# Side-chain substitutions in a nanobody against a streptococcal histidine triad protein

A tyrosine on a β-strand distinguished this site on the pneumococcal-type histidine triad protein of Streptococcus. The starting nanobody surrounded its ring with side chains from the framework and the binding loops CDR2 and CDR3.

Target sequence: MAEIDQEEGISAEQIVVNITEDGYVTSHGDHYHFYNGKVPFDALISQELIWTDATYQLDKADIVNEVEDGYIIKRQDAYYLYLREGSQKVRIRQ

Starting nanobody: DVQLQESGGGLVQAGGSLRLSCAASGSSVRFNLQGWWRQAPGKEREFVARIFRTGSTYLADSVKGRFTISIDSAENTLALQMNRLKPEDTAVYYCFAMGSKEYWGQGTQVTVSS

Structure prediction before any mutation:
């Protein structure tokens, strides 16, 4: 991680805290970084973005893109991480 | 479209308290993340506090233990309780709210006299 010290959303310390229509926002301590485009496959993602409503069944029409622990979905004018069945939560952070 | 409006700013003596509010109006939009930034004259914008829709909070080290961020039962009202205010807290305070889009308030002045 220290050997790959990049500020463009791939730092192990940068955690996705919000996803927007045109990009995503990462947090690194008290700093926010704003990026265009889709959440990268290997992004670290805040547990606060995990979709928790068990009554919803994943609909392909809601999927924006895939990430390591599941799928970024758009629901009710907001974006969430829908965990893949059996996910090990390898990229989830607090 | 959503519009954010801050209120509760003003002049207060050091050691005093203020409560800022941020109301959202316009389209019905969900926010996953809301918070406050501040900017003092001649300084760069500084993060103050954020709160997730789940209730999880983060506060900057400079205000930790003195400020509390909260959301009223309606998702459209964000609050910042500021206690034990110091002259160094003097700034324009801006609320922000984020979901599928990012929204910023116009700011409210907080002035802390010694």
């Amino acid at each position: 991680m220290a050997e790959i010290d990049q500020e463009e959303g791939i730092s192990a310390e940068q955690i996705v805290v919000n996803i927007t229509e045109d990009g995503y926002v990462t947090s690194h301590g008290d700093h926010y970084h704003f990026y265009n485009g889709k959440v990268p496959f290997d992004a670290l993602i805040s547990q606060e973005l995990i979709w928790t409503d068990a009554t919803y069944q994943l609909d392909k029409a809601d999927i924006v893109n895939e990430v390591e622990d599941g799928y970024i979905i758009k629901r009710q004018d907001a974006y969430y991480l829908y965990l893949r069945e059996g996910s090990q939560k390898v990229r989830i952070r607090q | 479209d959503v519009q954010l409006q801050e209120s509760g700013g003003g002049l207060v003596q050091a050691g005093g308290s203020l409560r800022l509010s941020c109301a959202a109006s316009g389209s019905s939009v969900r926010f996953n993340l809301q918070g406050w930034w501040r900017q003092a004259p001649g300084k760069e914008r500084e993060f103050v506090a954020r709160i997730f829709r789940t209730g999880s909070t983060y506060l900057a080290d400079s205000v930790k233990g003195r400020f509390t961020i909260s959301i009223d039962s309606a998702e459209n009202t964000l609050a910042l309780q500021m206690n034990r205010l110091k002259p160094e807290d003097t700034a324009v305070y801006y609320c922000f709210a984020m979901g599928s889009k990012e929204y910023w308030g116009q700011g409210t002045q907080v002035t802390v006299s010694s």

All structures and outcomes were computed rather than measured, with each effect inferred by comparing predicted interfaces. Each variant was built on, and compared with, the best design so far, termed the current lead. Numbering ran sequentially along each chain, without an antibody scheme.

## p.Asn32Tyr, p.Phe96Val and p.Glu102Thr

Predicted affinity fell sharply with this variant. Binder Asn32 in CDR1 had hydrogen-bonded to the backbone of target Tyr79, while in CDR3 Phe96 had met target Tyr32, and Glu102 target Thr20 and Phe34. No reliable pose emerged to show which loss mattered.

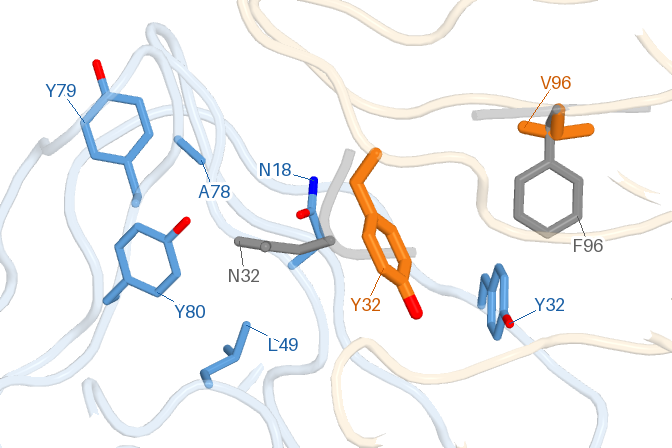
Substitutions p.Asn32Tyr and p.Phe96Val overlaid on the earlier pose, with old side chains gray, new ones orange and target residues, including Tyr32 and Tyr79, blue. Only one of the repeated predictions is pictured each time, with dashes for its possible hydrogen bonds; the text counts only contacts that most of the models share.

## p.Arg30Gly, p.Leu33Trp and p.Phe52Trp

This combination ranked far lower than the start. Binder Arg30 had hydrogen-bonded to target Gln76, and both Leu33 and Phe52 had rested against target Val17. Two tryptophans may have crowded that valine, although the complex was too uncertain to confirm it.

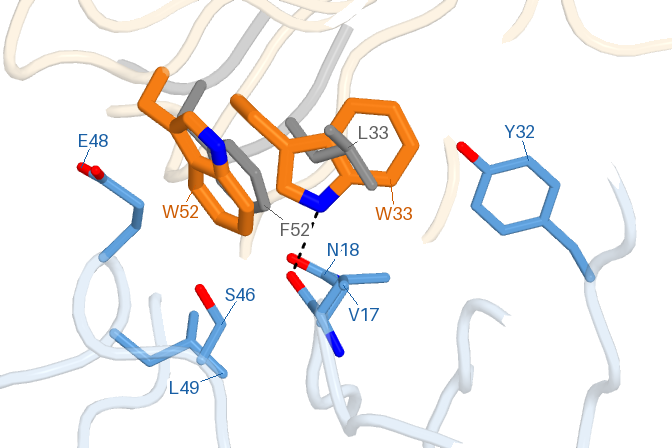
Substitutions p.Phe52Trp and p.Leu33Trp near target Val17 and Glu48.

## p.Arg30Ile and p.Ser56Tyr

Predicted affinity rose markedly, making this variant the current lead. In CDR1, Ile30 lay against target Ala78, replacing arginine's hydrogen bond to target Gln76. In CDR2, Tyr56 gave up serine's hydrogen bond to target Glu48 but stayed against that residue and reached target Gln94, forming a new hydrogen bond. Added nonpolar contact plausibly outweighed the lost bonds, though neither substitution was tested alone.

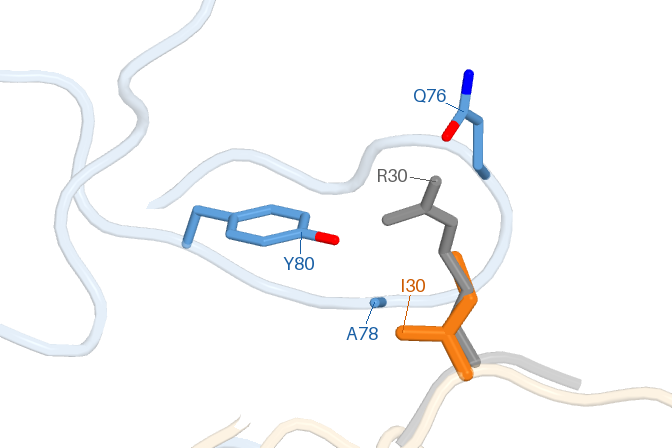
Substitution p.Arg30Ile beside target Gln76, Ala78 and Tyr80.

## p.Met98Lys and p.Glu102Trp

The calculation strongly disfavored this CDR3 pair. Binder Met98 had contacted target Asn18, Val25 and Phe34, sharing the last with binder Glu102. The variant could not be placed with confidence, but a charge on this largely nonpolar patch, beside a bulky indole, may have been costly.

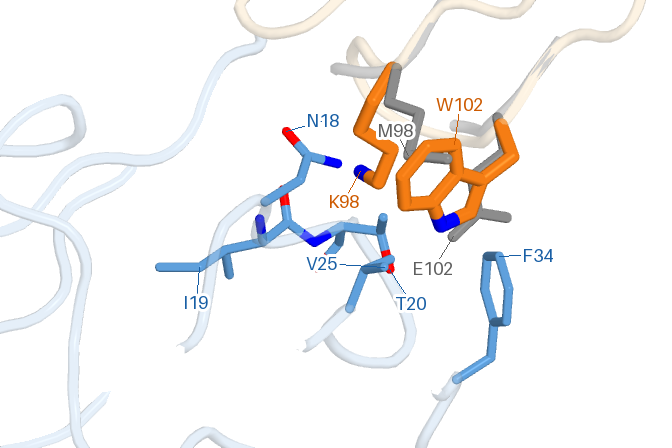
Substitutions p.Glu102Trp and p.Met98Lys overlaid on the earlier pose near target Val25 and Phe34.

## p.Phe52Tyr, p.Tyr56Phe and p.Phe96Thr

These substitutions ranked far below the current lead. Binder Tyr52 kept target Val17 and Glu48 but lost Ser46. Phe56, lacking a hydroxyl, no longer engaged target Gln94, and Thr96 lost contact with target Tyr32. Binder Arg50's hydrogen bond to that tyrosine also disappeared, so several losses may have combined.

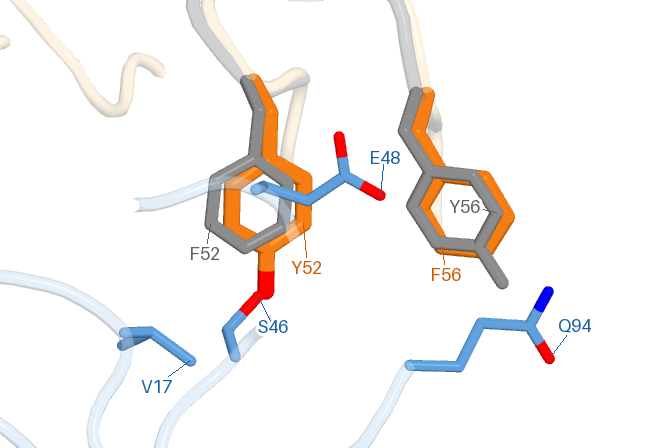
Substitutions p.Phe52Tyr and p.Tyr56Phe with target Val17, Ser46, Glu48 and Gln94.

## p.Tyr58Asn and p.Glu102Asn

The pair was favored by the calculation and carried forward. In CDR2, Asn58 dropped tyrosine's hydrogen bond to target Asp30 and found no stable partner. Binder Asn102 exchanged contacts with target Thr20 and Phe34 for a hydrogen bond to target Asn18. Removing a negative charge near an acidic target may also have helped.

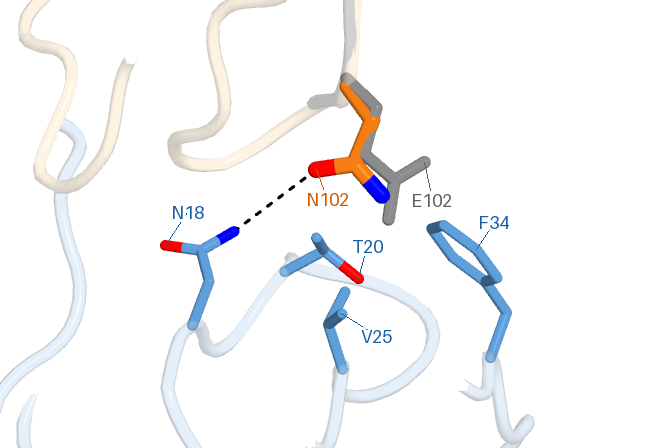
Substitution p.Glu102Asn among target Asn18, Thr20 and Phe34.

## p.Ile30Tyr and p.Thr54His

A large fall in predicted affinity followed. Binder Tyr30 retained target Ala78 but traded Gln76 for Tyr80. In CDR2, His54 only grazed target Glu48, to which threonine had hydrogen-bonded. Hydrogen bonds to target Tyr79, Tyr80 and Gln94 also vanished, suggesting that the new rings disturbed their neighbors.

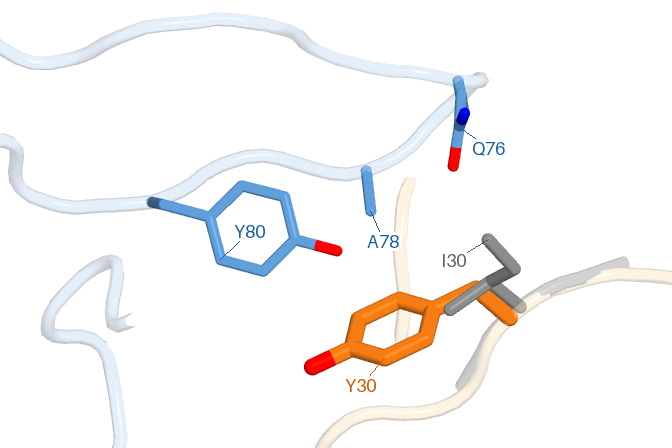
Substitution p.Ile30Tyr beside target Gln76, Ala78 and Tyr80.

## p.Met98Ala and p.Gly99Ser

This variant ranked much lower. Binder Ala98 lost methionine's contacts with target Val25 and Phe34 and scarcely reached target Asn18, whereas Ser99 preserved the backbone hydrogen bond to that asparagine. The uncovered nonpolar patch seemed the likelier cause, although the serine could not be excluded.

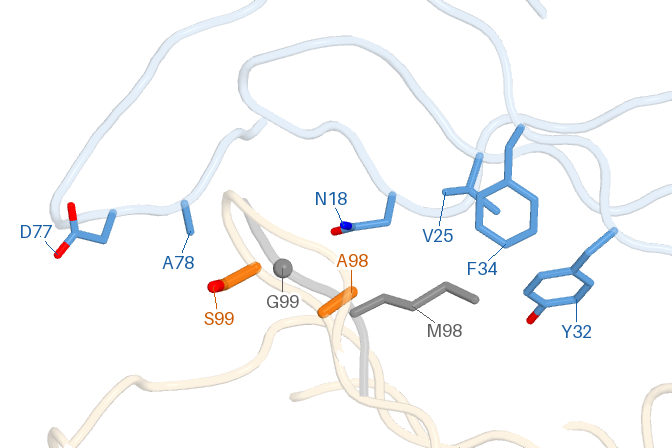
Substitutions p.Gly99Ser and p.Met98Ala near target Asn18, Val25 and Phe34.

## p.Asn32Leu, p.Thr54Arg and p.Asn102Ile

Together these ranked higher and became the current lead. Binder Leu32 left target Leu49 and the Tyr79 backbone to lie against Ala78 and Tyr80. Arg54 formed a salt bridge with target Glu48 and hydrogen-bonded to the backbone of target Gln47. Ile102 surrendered the bond to target Asn18 and covered target Thr20 and Phe34. Both charge pairing and nonpolar packing could have contributed.

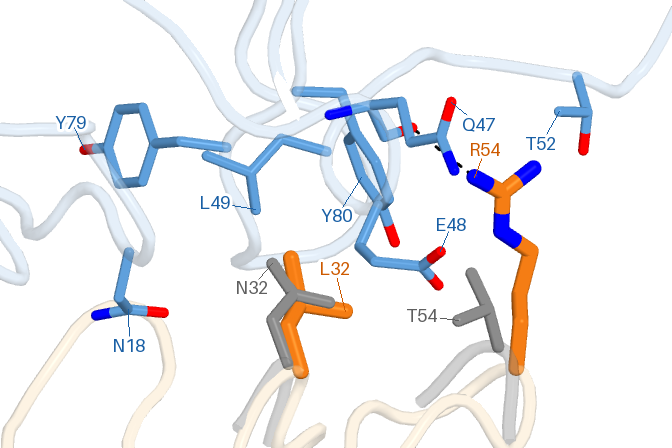
Substitutions p.Asn32Leu and p.Thr54Arg with target Gln47, Glu48 and Tyr80.

## p.Tyr56Trp and p.Ile102Val

Predicted affinity dropped steeply. Binder Trp56 contacted target Glu48 as tyrosine had, while the shorter Val102 kept target Phe34 but lost Thr20. Framework Trp104 also parted from target Met1 and Phe34, and Leu32 from target Ala78, suggesting a generally looser fit.

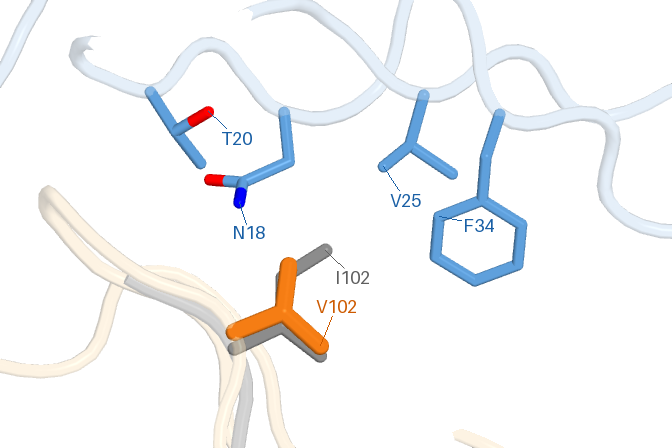
Substitution p.Ile102Val near target Thr20 and Phe34.

## p.Tyr56Lys, p.Phe96Val and p.Ile102Gln

This set was heavily disfavored by the calculation. Binder Lys56 remained against target Glu48, but Val96 lost target Tyr32, and Gln102 lost target Thr20 and Phe34. The nanobody shifted and its Arg54 salt bridge broke, perhaps because CDR3 had lost nonpolar support.

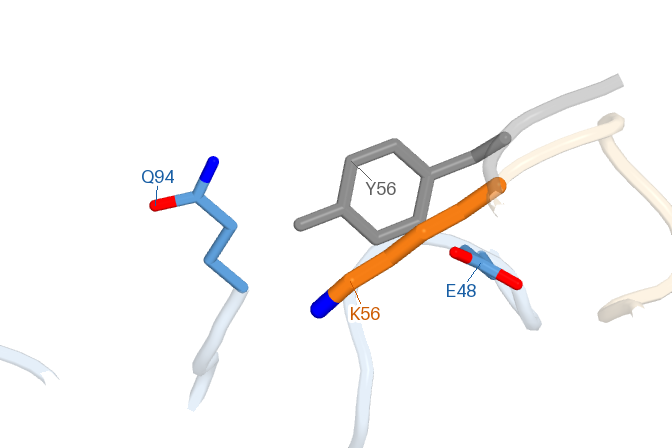
Substitution p.Tyr56Lys beside target Glu48 and Gln94.

## p.Val29Ile and p.Arg50Trp

The variant ranked lower than the current lead. In CDR1, Ile29 lost valine's marginal contact with target Asp77. In CDR2, Trp50 lay against target Val17, Ser27 and Tyr32 but lacked arginine's hydrogen bonds to the latter two. The added packing apparently did not repay the losses.

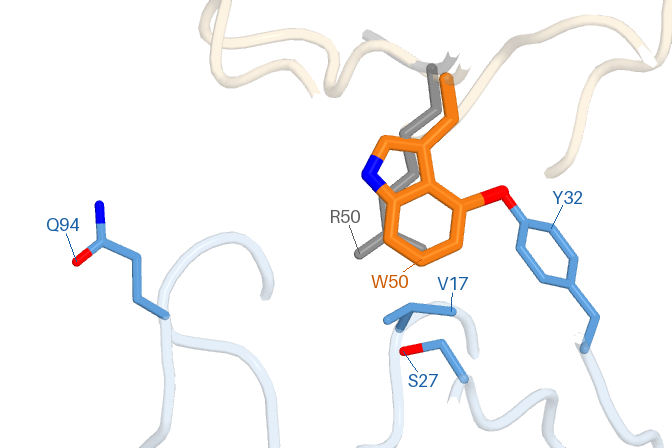
Substitution p.Arg50Trp among target Val17, Ser27 and Tyr32.

## p.Tyr56Ser, p.Lys101Ser and p.Ile102Met

Here predicted affinity fell. Binder Ser56 and Met102 kept their predecessors' partners, but Ser101 in CDR3 lost lysine's contact with target Glu21 and merely brushed target Thr20. Binder Arg54 exchanged its salt bridge for a hydrogen bond to the backbone of target Ile50. Weaker charge complementarity was one possible explanation.

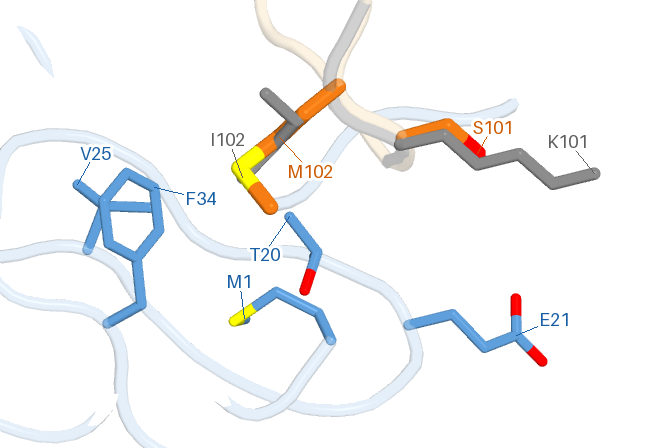
Substitutions p.Ile102Met and p.Lys101Ser near target Thr20, Glu21 and Phe34.

## p.Val29Gly and p.Ile102Ser

The calculation placed this pair far lower and yielded no dependable pose. Binder Val29 had only skimmed target Asp77, whereas Ile102 had covered target Thr20 and Phe34. Serine may have left that surface exposed, and glycine may have loosened CDR1.

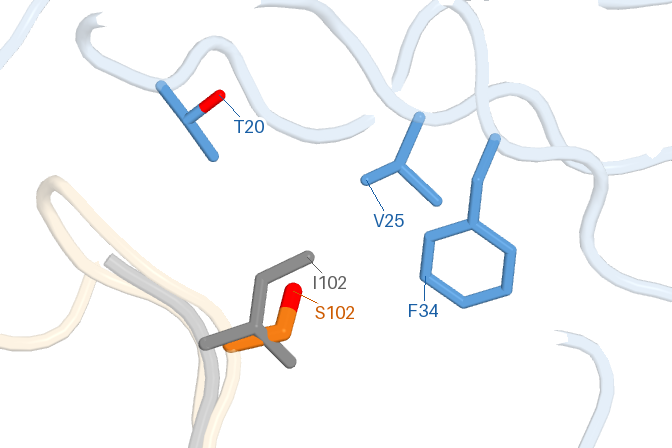
Substitution p.Ile102Ser overlaid on the earlier pose beside target Thr20, Val25 and Phe34.

## p.Phe52His, p.Gly99Asp and p.Ser100Val

Predicted affinity declined greatly, and the binding mode was uncertain. Binder Phe52 had spanned target Val17 and Glu48, while the backbones of Gly99 and Ser100 had bonded to target Asn18 and Glu21, respectively. Valine could not reproduce serine's side-chain hydrogen bond to target Asp77, and the new aspartate may have been repelled by nearby acids.

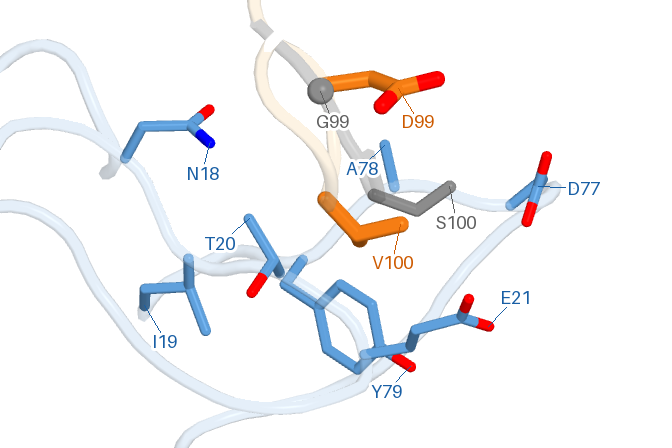
Substitutions p.Ser100Val and p.Gly99Asp overlaid on the earlier pose near target Asn18, Glu21 and Asp77.

## p.Leu33Phe and p.Phe96Thr

This variant was strongly disfavored. Binder Leu33 had contacted target Val17, and Phe96 target Tyr32. Without a trustworthy pose, crowding at the valine and lost aromatic contact at the tyrosine remained conjectures.

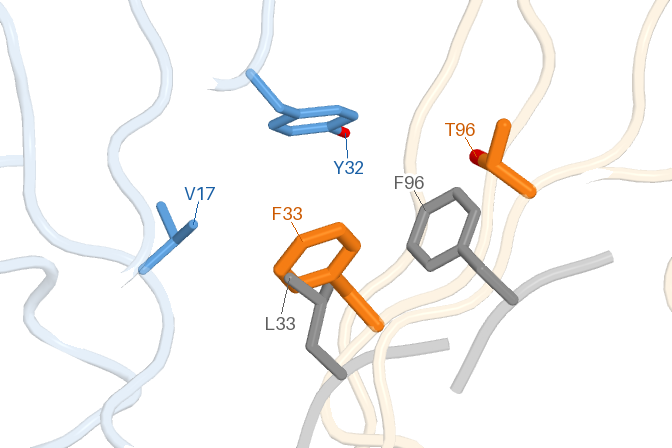
Substitutions p.Leu33Phe and p.Phe96Thr with target Val17 and Tyr32.

## The resulting design and the target's preferences

The best design carried p.Arg30Ile, p.Asn32Leu, p.Thr54Arg, p.Ser56Tyr, p.Tyr58Asn and p.Glu102Ile. It ranked far higher than the start, with a confidently predicted interface.

Final sequence: DVQLQESGGGLVQAGGSLRLSCAASGSSVIFLLQGWWRQAPGKEREFVARIFRRGYTNLADSVKGRFTISIDSAENTLALQMNRLKPEDTAVYYCFAMGSKIYWGQGTQVTVSS

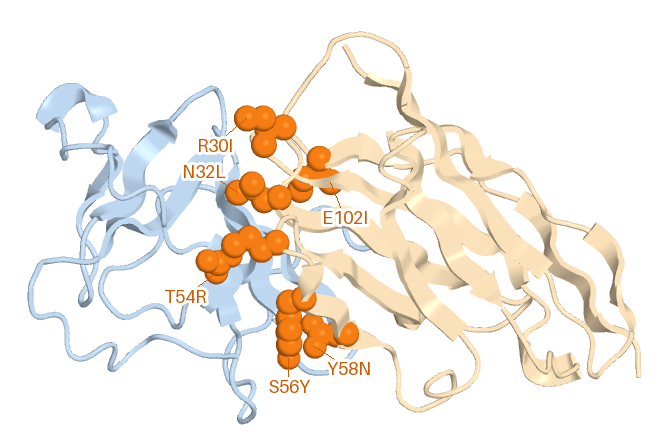
The final complex, with the target pale blue, the binder pale orange and side chains differing from the start as orange spheres.

Because substitutions were always combined, preferences at single positions remained inferences. The predictions favored aliphatic binder side chains on several patches: Ile30 and Leu32 around target Ala78, Leu33 on target Val17, Met98 on target Val25, and Ile102 across target Thr20 and Phe34. They also favored keeping binder Phe52 against target Val17 and Glu48, Tyr56 beside that glutamate, and Phe96 on target Tyr32.

At polar sites, the favored binder offered Arg50 to target Ser27 and Tyr32, Arg54 to target Glu48, and Lys101 to target Glu21, with its Gly99 and Ser100 supplying backbone hydrogen bonds. The calculations argued against combinations that shrank binder Phe96, shortened or charged Met98, replaced Ile102 with a smaller or polar residue, or introduced aromatic rings at binder positions 30, 33 or 50.